Designing a nanobody against a bacterial glyoxalase family protein

The target is a bacterial protein of the glyoxalase/bleomycin resistance/extradiol dioxygenase family.

Target sequence: MARVQVALNVSNIDAAVDFYSRAFRATVHKRRPGYANFEIADPPMKLVLFEVNDRGEGSGNALNHIGIEVPTTEDVGEQDVALSDAGLEVRREDGMVCCHAQQDKLYVVDPDGLEWETYAVTDESPDGLALLGTDNCCA

Starting nanobody, numbered sequentially like the target: QVQLVESGGGLVQPGGRLRLSCAASGFTDPIIFMQWYRQSPGTERELVAAINGSNDGTDYGDSVKGRFTISRDNAKTTVYLEMNSLKPEDTATYYCSAYTRRGDYWGRGTQVTVSS

Predicted complex (target, then binder):
């Protein structure tokens, strides 16, 4: 099932994690220095937090980007076709997984520069890699 | 083209030290954080250390805390892993990773072997 991704800029990752954990009654899914995300079930949402030095106060610099997480790379391809048919310029992320380009993310830019992503998480196989939502291994 | 190139791996005796380097190039988006993972045959990848892309915030896996130090150069294009008091259980392939809003990028890894 698809879910909305909301990516926010925050001024302090610890404070943000504390707030959003309580606000959504959720536990952090992945955490790194200056980064965290949540997988919220109801409503379905991937919440991503980026700590930035220039966040400031208010809402003017709150939104990093927005998007849709889809179950499969095939779903990303269907979205590519749909957006292209609507006349939008679709950009593909030229990601690197073990020296192969991976076509599991695309985005479009609205007239004001806001990026909308569609991406699939393909890497959290129980038999493979233990990395949360992330696998690229090419130099 | 985005590249992450690890170097500095090798064979070392227990109690020894090594310094790993990861050179990052070709990134068009800000790096949110960089990290080192390691993997031994038959195991899952284990987080070793992570460092924020813009400041010096760091985090370490419990098994290496106090022995390993992650850092980066002033240009923020190379990340280092200083490994001290090495143990046989530190034997693994060490991977460098950079996370951006566009995705997660990995190097090919460098082998560290700790053996007498």
């Amino acid at each position: 099932m698809a879910r909305v991704q909301v990516a926010l800029n925050v001024s302090n990752i610890d404070a943000a994690v504390d707030f959003y954990s309580r606000a959504f009654r959720a536990t952090v899914h992945k955490r790194r220095p200056g980064y965290a995300n949540f997988e919220i079930a109801d409503p379905p949402m991937k919440l991503v937090l980026f700590e930035v030095n220039d966040r400031g106060e208010g809402s003017g610099n709150a939104l990093n980007h927005i998007g849709i997480e889809v179950p499969t790379t095939e779903d990303v391809g269907e979205q590519d076709v749909a957006l292209s048919d609507a006349g939008l310029e679709v950009r593909r992320e030229d990601g690197m997984v073990c020296c192969h380009a991976q076509q599991d993310k695309l985005y479009v830019v609205d007239p004001d520069g806001l990026e909308w992503e569609t991406y699939a998480v393909t890497d959290e196989s129980p038999d493979g890699l233990a990395l949360l939502g992330t696998d690229n291994c090419c130099a | 083209q985005v590249q992450l190139v690890e170097s500095g791996g090798g064979l070392v005796q227990p109690g020894g030290r090594l310094r790993l380097s990861c050179a990052a190039s070709g990134f068009t988006d800000p790096i949110i954080f960089m990290q080192w993972y390691r993997q031994s045959p038959g195991t899952e990848r284990e987080l070793v250390a992570a460092i924020n892309g813009s400041n010096d915030g760091t985090d370490y896996g419990d098994s290496v805390k106090g022995r390993f130090t992650i850092s980066r150069d002033n240009a923020k294009t190379t990340v280092y892993l200083e490994m001290n008091s090495l143990k046989p259980e530190d034997t693994a392939t060490y991977y460098c990773s950079a996370y951006t809003r566009r995705g997660d990028y990995w190097g090919r890894g460098t082998q560290v072997t700790v053996s007498s």

All structures and outcomes here are computed predictions, and none has been tested experimentally.

Q: What does I51→F do in the binder's CDR2?

A: It is predicted to impair binding greatly. I51 only grazes target P33, and with phenylalanine the model finds no reliable pose. So light a contact does not explain the loss, though the ring may fit poorly within the nanobody itself.

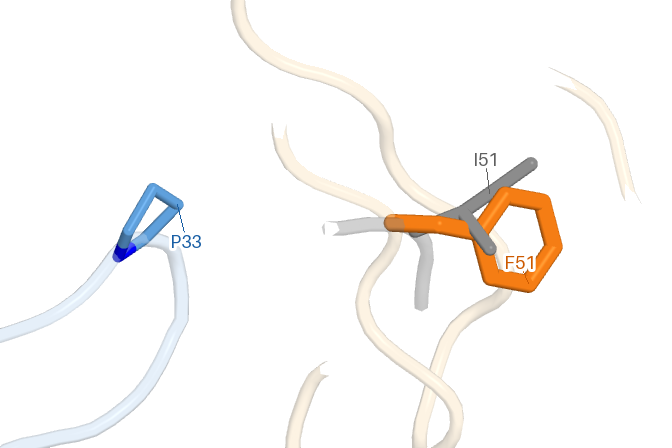
I51→F near target P33, with the old side chain gray, the new one orange and target residues blue. These views use one predicted model apiece and draw its polar contacts as dashes; the description keeps to bonds found in a majority of the models.

Q: How does Y99→I in CDR3 fare?

A: It scores below the starting design. Y99 lies against target Y35 and hydrogen-bonds to it, while the isoleucine design has no dependable placement. Isoleucine lacks both ring and hydroxyl, so either could be what is missed.

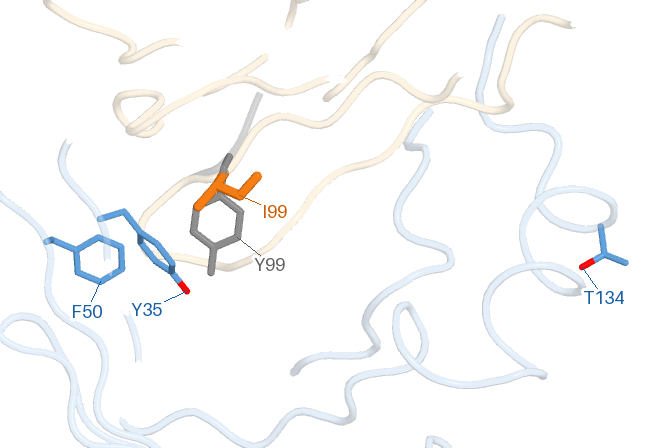
Y99→I with target Y35, F50 and T134.

Q: What about I51→M/N55→T/G103→P, spanning CDR2 and CDR3?

A: The design scores about level with the start and is not kept. M51 still brushes target P33, T55 loses a faint contact with target E51, and P103 rests against target A101 and Q103. Binder R101 gains packing on target F50, but binder Y99 loses its hydrogen bond, so gains and losses may cancel.

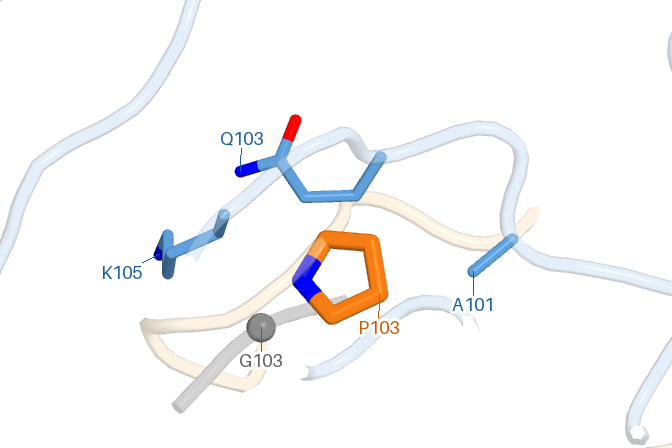
G103→P with target A101, Q103 and K105.

Q: What follows from A50→I/I51→V/D59→N in CDR2?

A: These swaps are expected to hurt. Binder A50 and D59 both sit against target P33, and the model cannot place the new design with confidence. A larger residue at 50 might crowd that proline, but no single swap can be blamed.

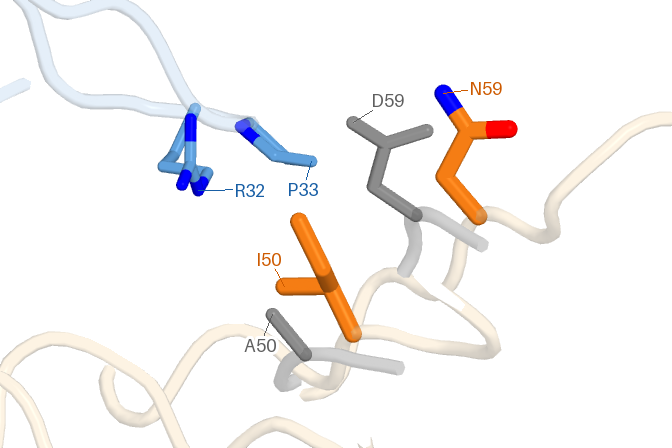
A50→I/D59→N with target R32 and P33.

Q: How does R102→K in CDR3 compare?

A: Predicted binding is about unchanged, and arginine stays. Like arginine, lysine packs against target E93 and Y107, forms a salt bridge with E115 and hydrogen-bonds through its backbone to K105. It also adds a hydrogen bond to Y107. Either long, positive side chain seems to suit this acidic site.

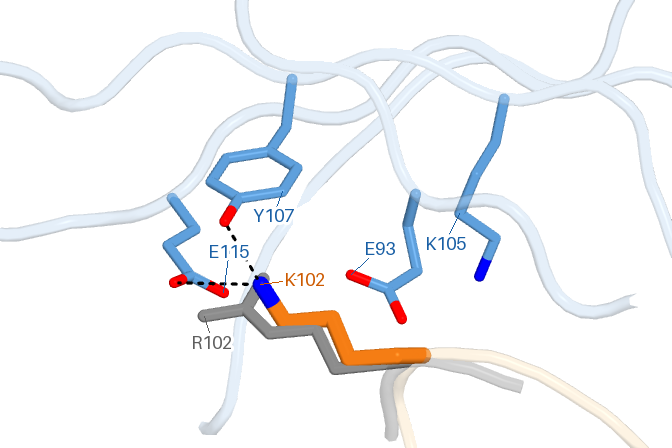
R102→K with target E93, K105, Y107 and E115.

Q: What happens with I51→M/G103→Y/D104→R?

A: The design is far less likely to bind, by the model, which settles on no pose. The original residues make little or no target contact. M51 was tolerated earlier, so suspicion falls on CDR3, through added bulk at 103, reversed charge at 104, or both.

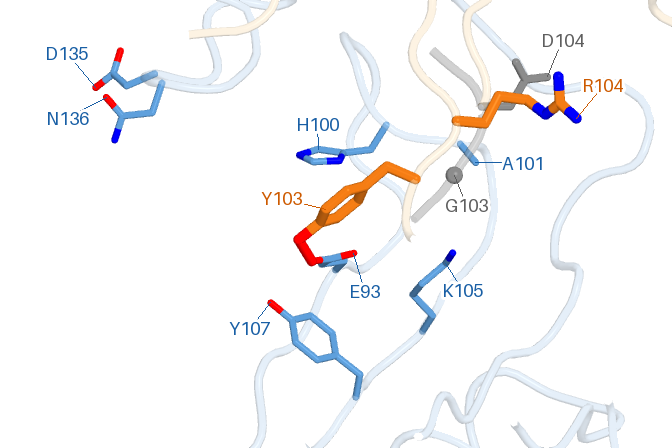
G103→Y/D104→R with target residues including E93, H100, A101 and K105.

Q: And I51→L/Y99→L/R102→D?

A: This set is predicted to impair binding, and its placement is uncertain. It removes the binder ring that meets target Y35 and puts an acid where R102 paired with target E115. Both are plausible costs, but they cannot be separated from each other or from the swap at 51.

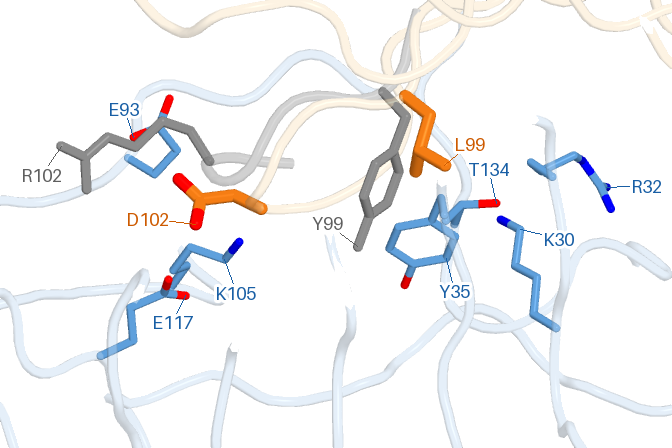
Y99→L/R102→D laid onto the starting pose, with target residues including Y35, E93 and K105.

Q: What does G103→A in CDR3 do?

A: It is expected to help, and this design becomes the current lead. Glycine grazed target K105, whereas alanine lightly touches target A101 and Q102, and binder Y105 now packs against target A101. These contacts are modest, so alanine may also act by steadying a flexible loop.

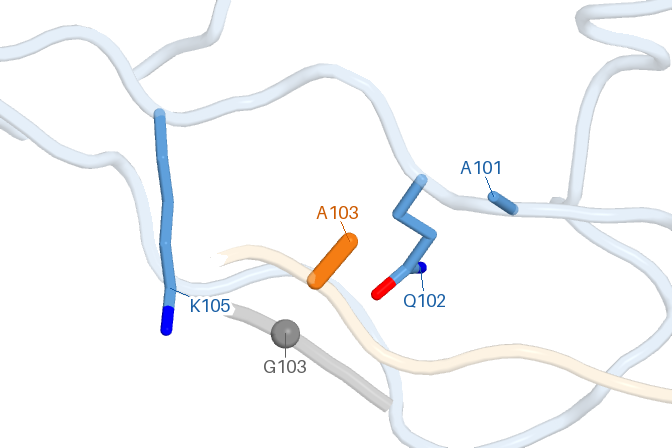
G103→A with target A101, Q102 and K105.

Q: How does G57→S/Y99→F/R101→P fare across CDR2 and CDR3?

A: It scores above the current lead, and all three swaps are carried forward. Binder position 57 still just brushes target P33. F99 gives up the hydrogen bond to target Y35 but packs against both Y35 and F50, suggesting that the ring matters more than the hydroxyl. P101 trades arginine's salt bridges to target E115 and E117, and its hydrogen bonds to N64, H65 and K105, for packing on F50 and N64.

The pose shifts. Binder N52 moves its hydrogen bond from target P33 to E51, binder S54 bonds to target N53, and binder R102 gains a salt bridge to target E93. Binder D104 and Y105 lose contacts with target Q102 and A101. No one swap can take the credit.

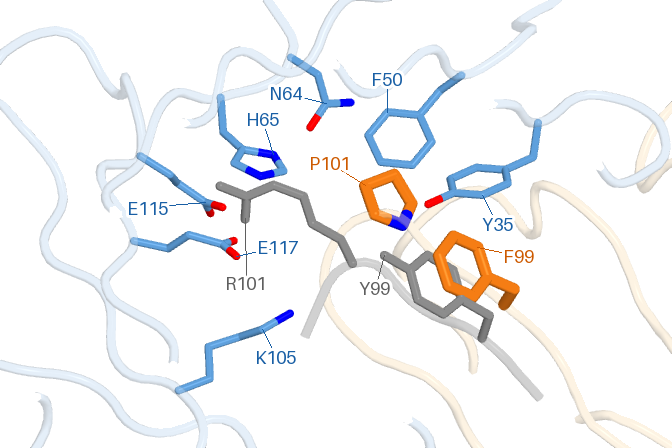
Y99→F/R101→P with target residues including Y35, F50, N64, E115 and E117.

Q: What comes of P101→Y in CDR3?

A: It is expected to hurt. Tyrosine keeps the packing on target F50 and N64 and adds a backbone hydrogen bond to target K105. However, binder N52, S54 and N55 lose their hydrogen bonds to target E51 and N53. Proline may hold CDR3 in a shape that lets CDR2 reach those partners.

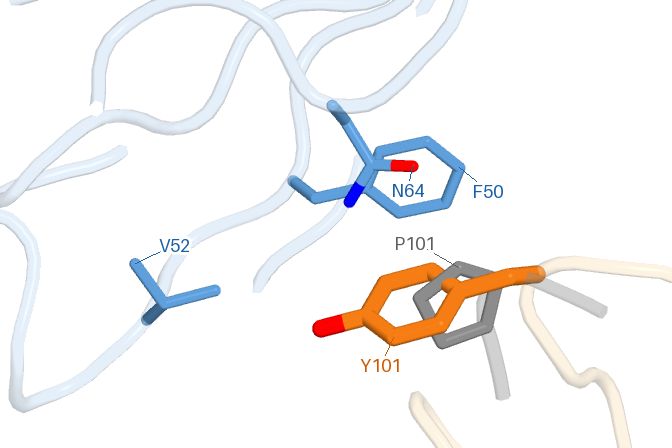
P101→Y with target F50, V52 and N64.

Q: What is the effect of R102→L in CDR3?

A: The design scores far below the current lead. Leucine packs against target Y107 and keeps the backbone bond to K105, but cannot form arginine's salt bridges to E93 and E115. The pose shifts, and binder N52 lets go of target E51. Since lysine was tolerated, positive charge is probably what counts.

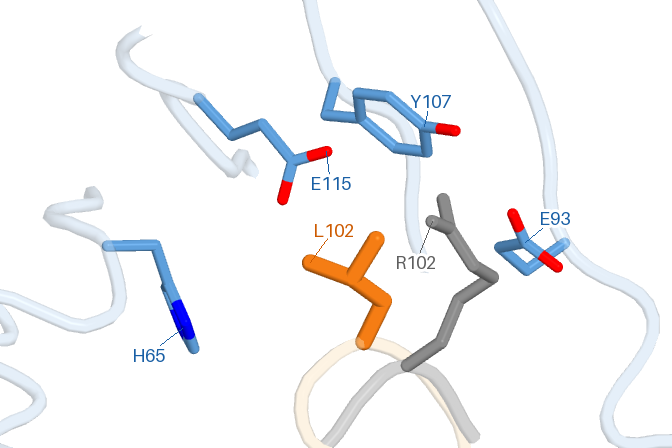
R102→L with target H65, E93, Y107 and E115.

Q: What about F33→Q/P101→F/Y105→L, in CDR1 and CDR3?

A: A large loss of binding is predicted, with no trustworthy pose. In the current lead, F33 lies against target R32 and Y35, P101 against target F50 and N64, and Y105 hydrogen-bonds to target E93. All three sites change at once, so the cause is unresolved.

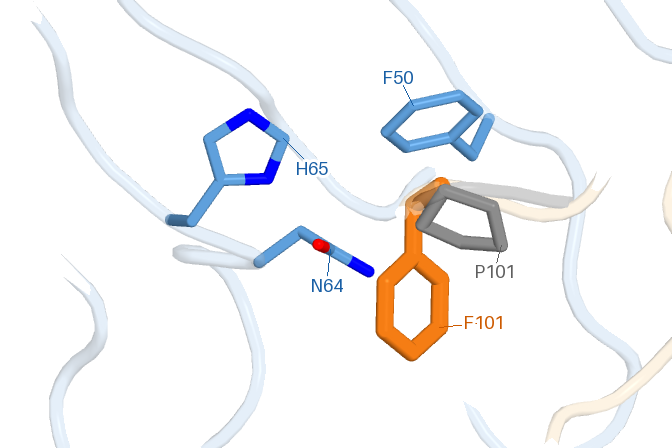
P101→F laid onto the current lead's pose, with target F50, N64 and H65.

Q: How does I32→W in CDR1 turn out?

A: By the model, the design is much less likely to bind. I32 nestles against target Y35 and F50, and with tryptophan no convincing complex emerges. Tryptophan is also hydrophobic, so its size or shape is the likely problem.

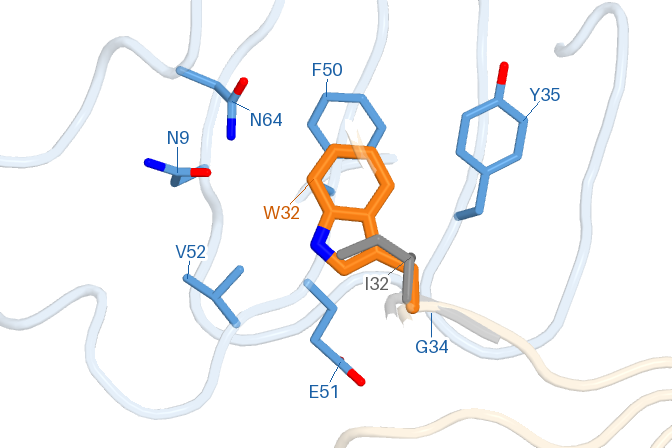
I32→W laid onto the current lead's pose, with target residues including Y35, F50 and V52.

Q: What does D104→E in CDR3 bring?

A: It is predicted to improve binding and joins the current lead. D104 only skimmed target L129. In a shifted pose, E104 packs against target L131 and makes backbone-to-backbone hydrogen bonds with A130 and L132, as neighboring strands do. That pairing apparently outweighs the nearby like charge of target D127 and the loss of binder F99's contact with target F50.

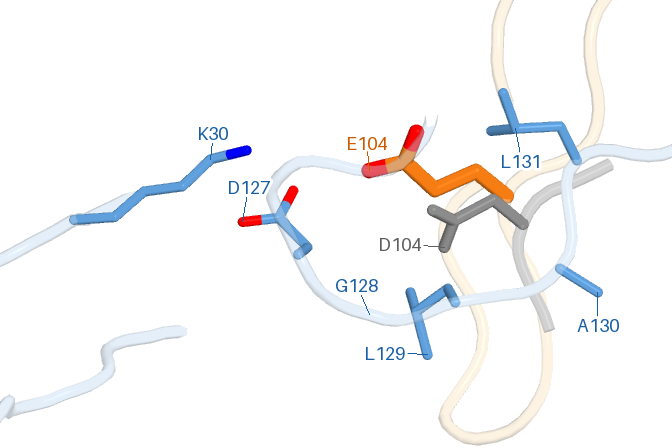
D104→E with target residues including D127, L129, A130 and L131.

Q: How does F33→N in CDR1 compare?

A: It scores below the current lead. Asparagine contacts target P33 and hydrogen-bonds to its backbone, replacing the ring's packing on target R32 and Y35. Despite new contacts with target E51 and V52, binder Y37 and L47 lose target R32, and binder I32 loses target Y35. The ring seems to seat its neighbors as well as itself.

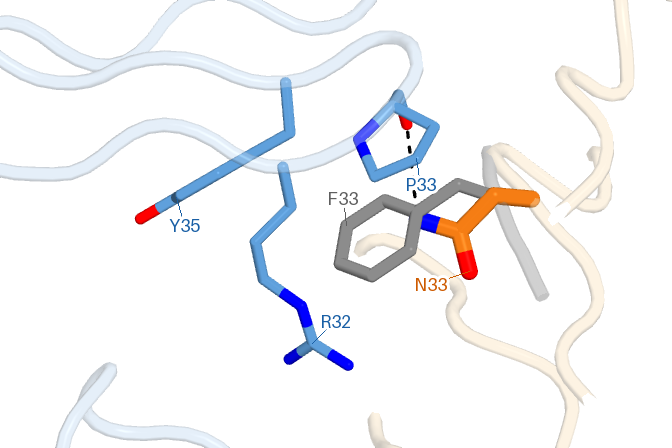
F33→N with target R32, P33 and Y35.

Q: What happens with F33→Q/S54→L/Y105→E, one in each CDR?

A: These swaps are expected to hurt badly, and the model offers no secure pose. They remove the ring at 33, the hydroxyl that bonds to target N53, and the tyrosine that now lies against target L132. Any of these losses could contribute.

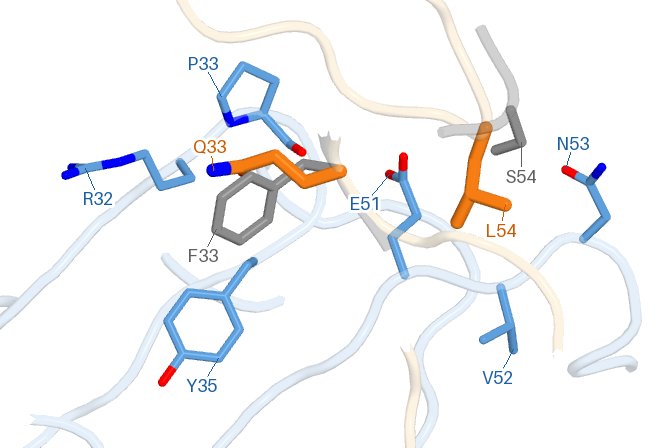
F33→Q/S54→L laid onto the current lead's pose, with target residues including R32, Y35 and N53.

The best design overall carries G57→S/Y99→F/R101→P/G103→A/D104→E. It scores far above the start, and its predicted interface is moderately confident.

Final sequence: QVQLVESGGGLVQPGGRLRLSCAASGFTDPIIFMQWYRQSPGTERELVAAINGSNDSTDYGDSVKGRFTISRDNAKTTVYLEMNSLKPEDTATYYCSAFTPRAEYWGRGTQVTVSS

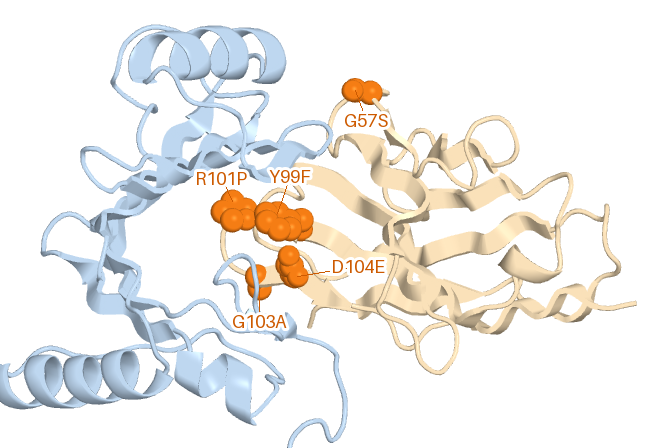
The final complex, with the target pale blue, the binder pale orange and side chains that differ from the start as orange spheres.

For the target's patch of R32, Y35 and F50, the predictions favor isoleucine at binder position 32 and aromatic rings at 33 and 99. Binder Q35, Y37 and L47 also hold target R32 in the model, though they were never varied. In CDR2, A50 and D59 meet target P33, while the small polar N52, S54 and N55 hydrogen-bond to target E51 and N53.

In CDR3, the predictions favor proline over tyrosine at 101, a long positive side chain at 102 facing target E93 and E115, and alanine at 103. Glutamate at 104 goes with backbone pairing along target A130 to L132, joined by binder Y105 and W106.

They argue against bulky rings at binder positions 32 and 51, a small polar residue at 33, an aliphatic residue at 99 and loss of the positive charge at 102.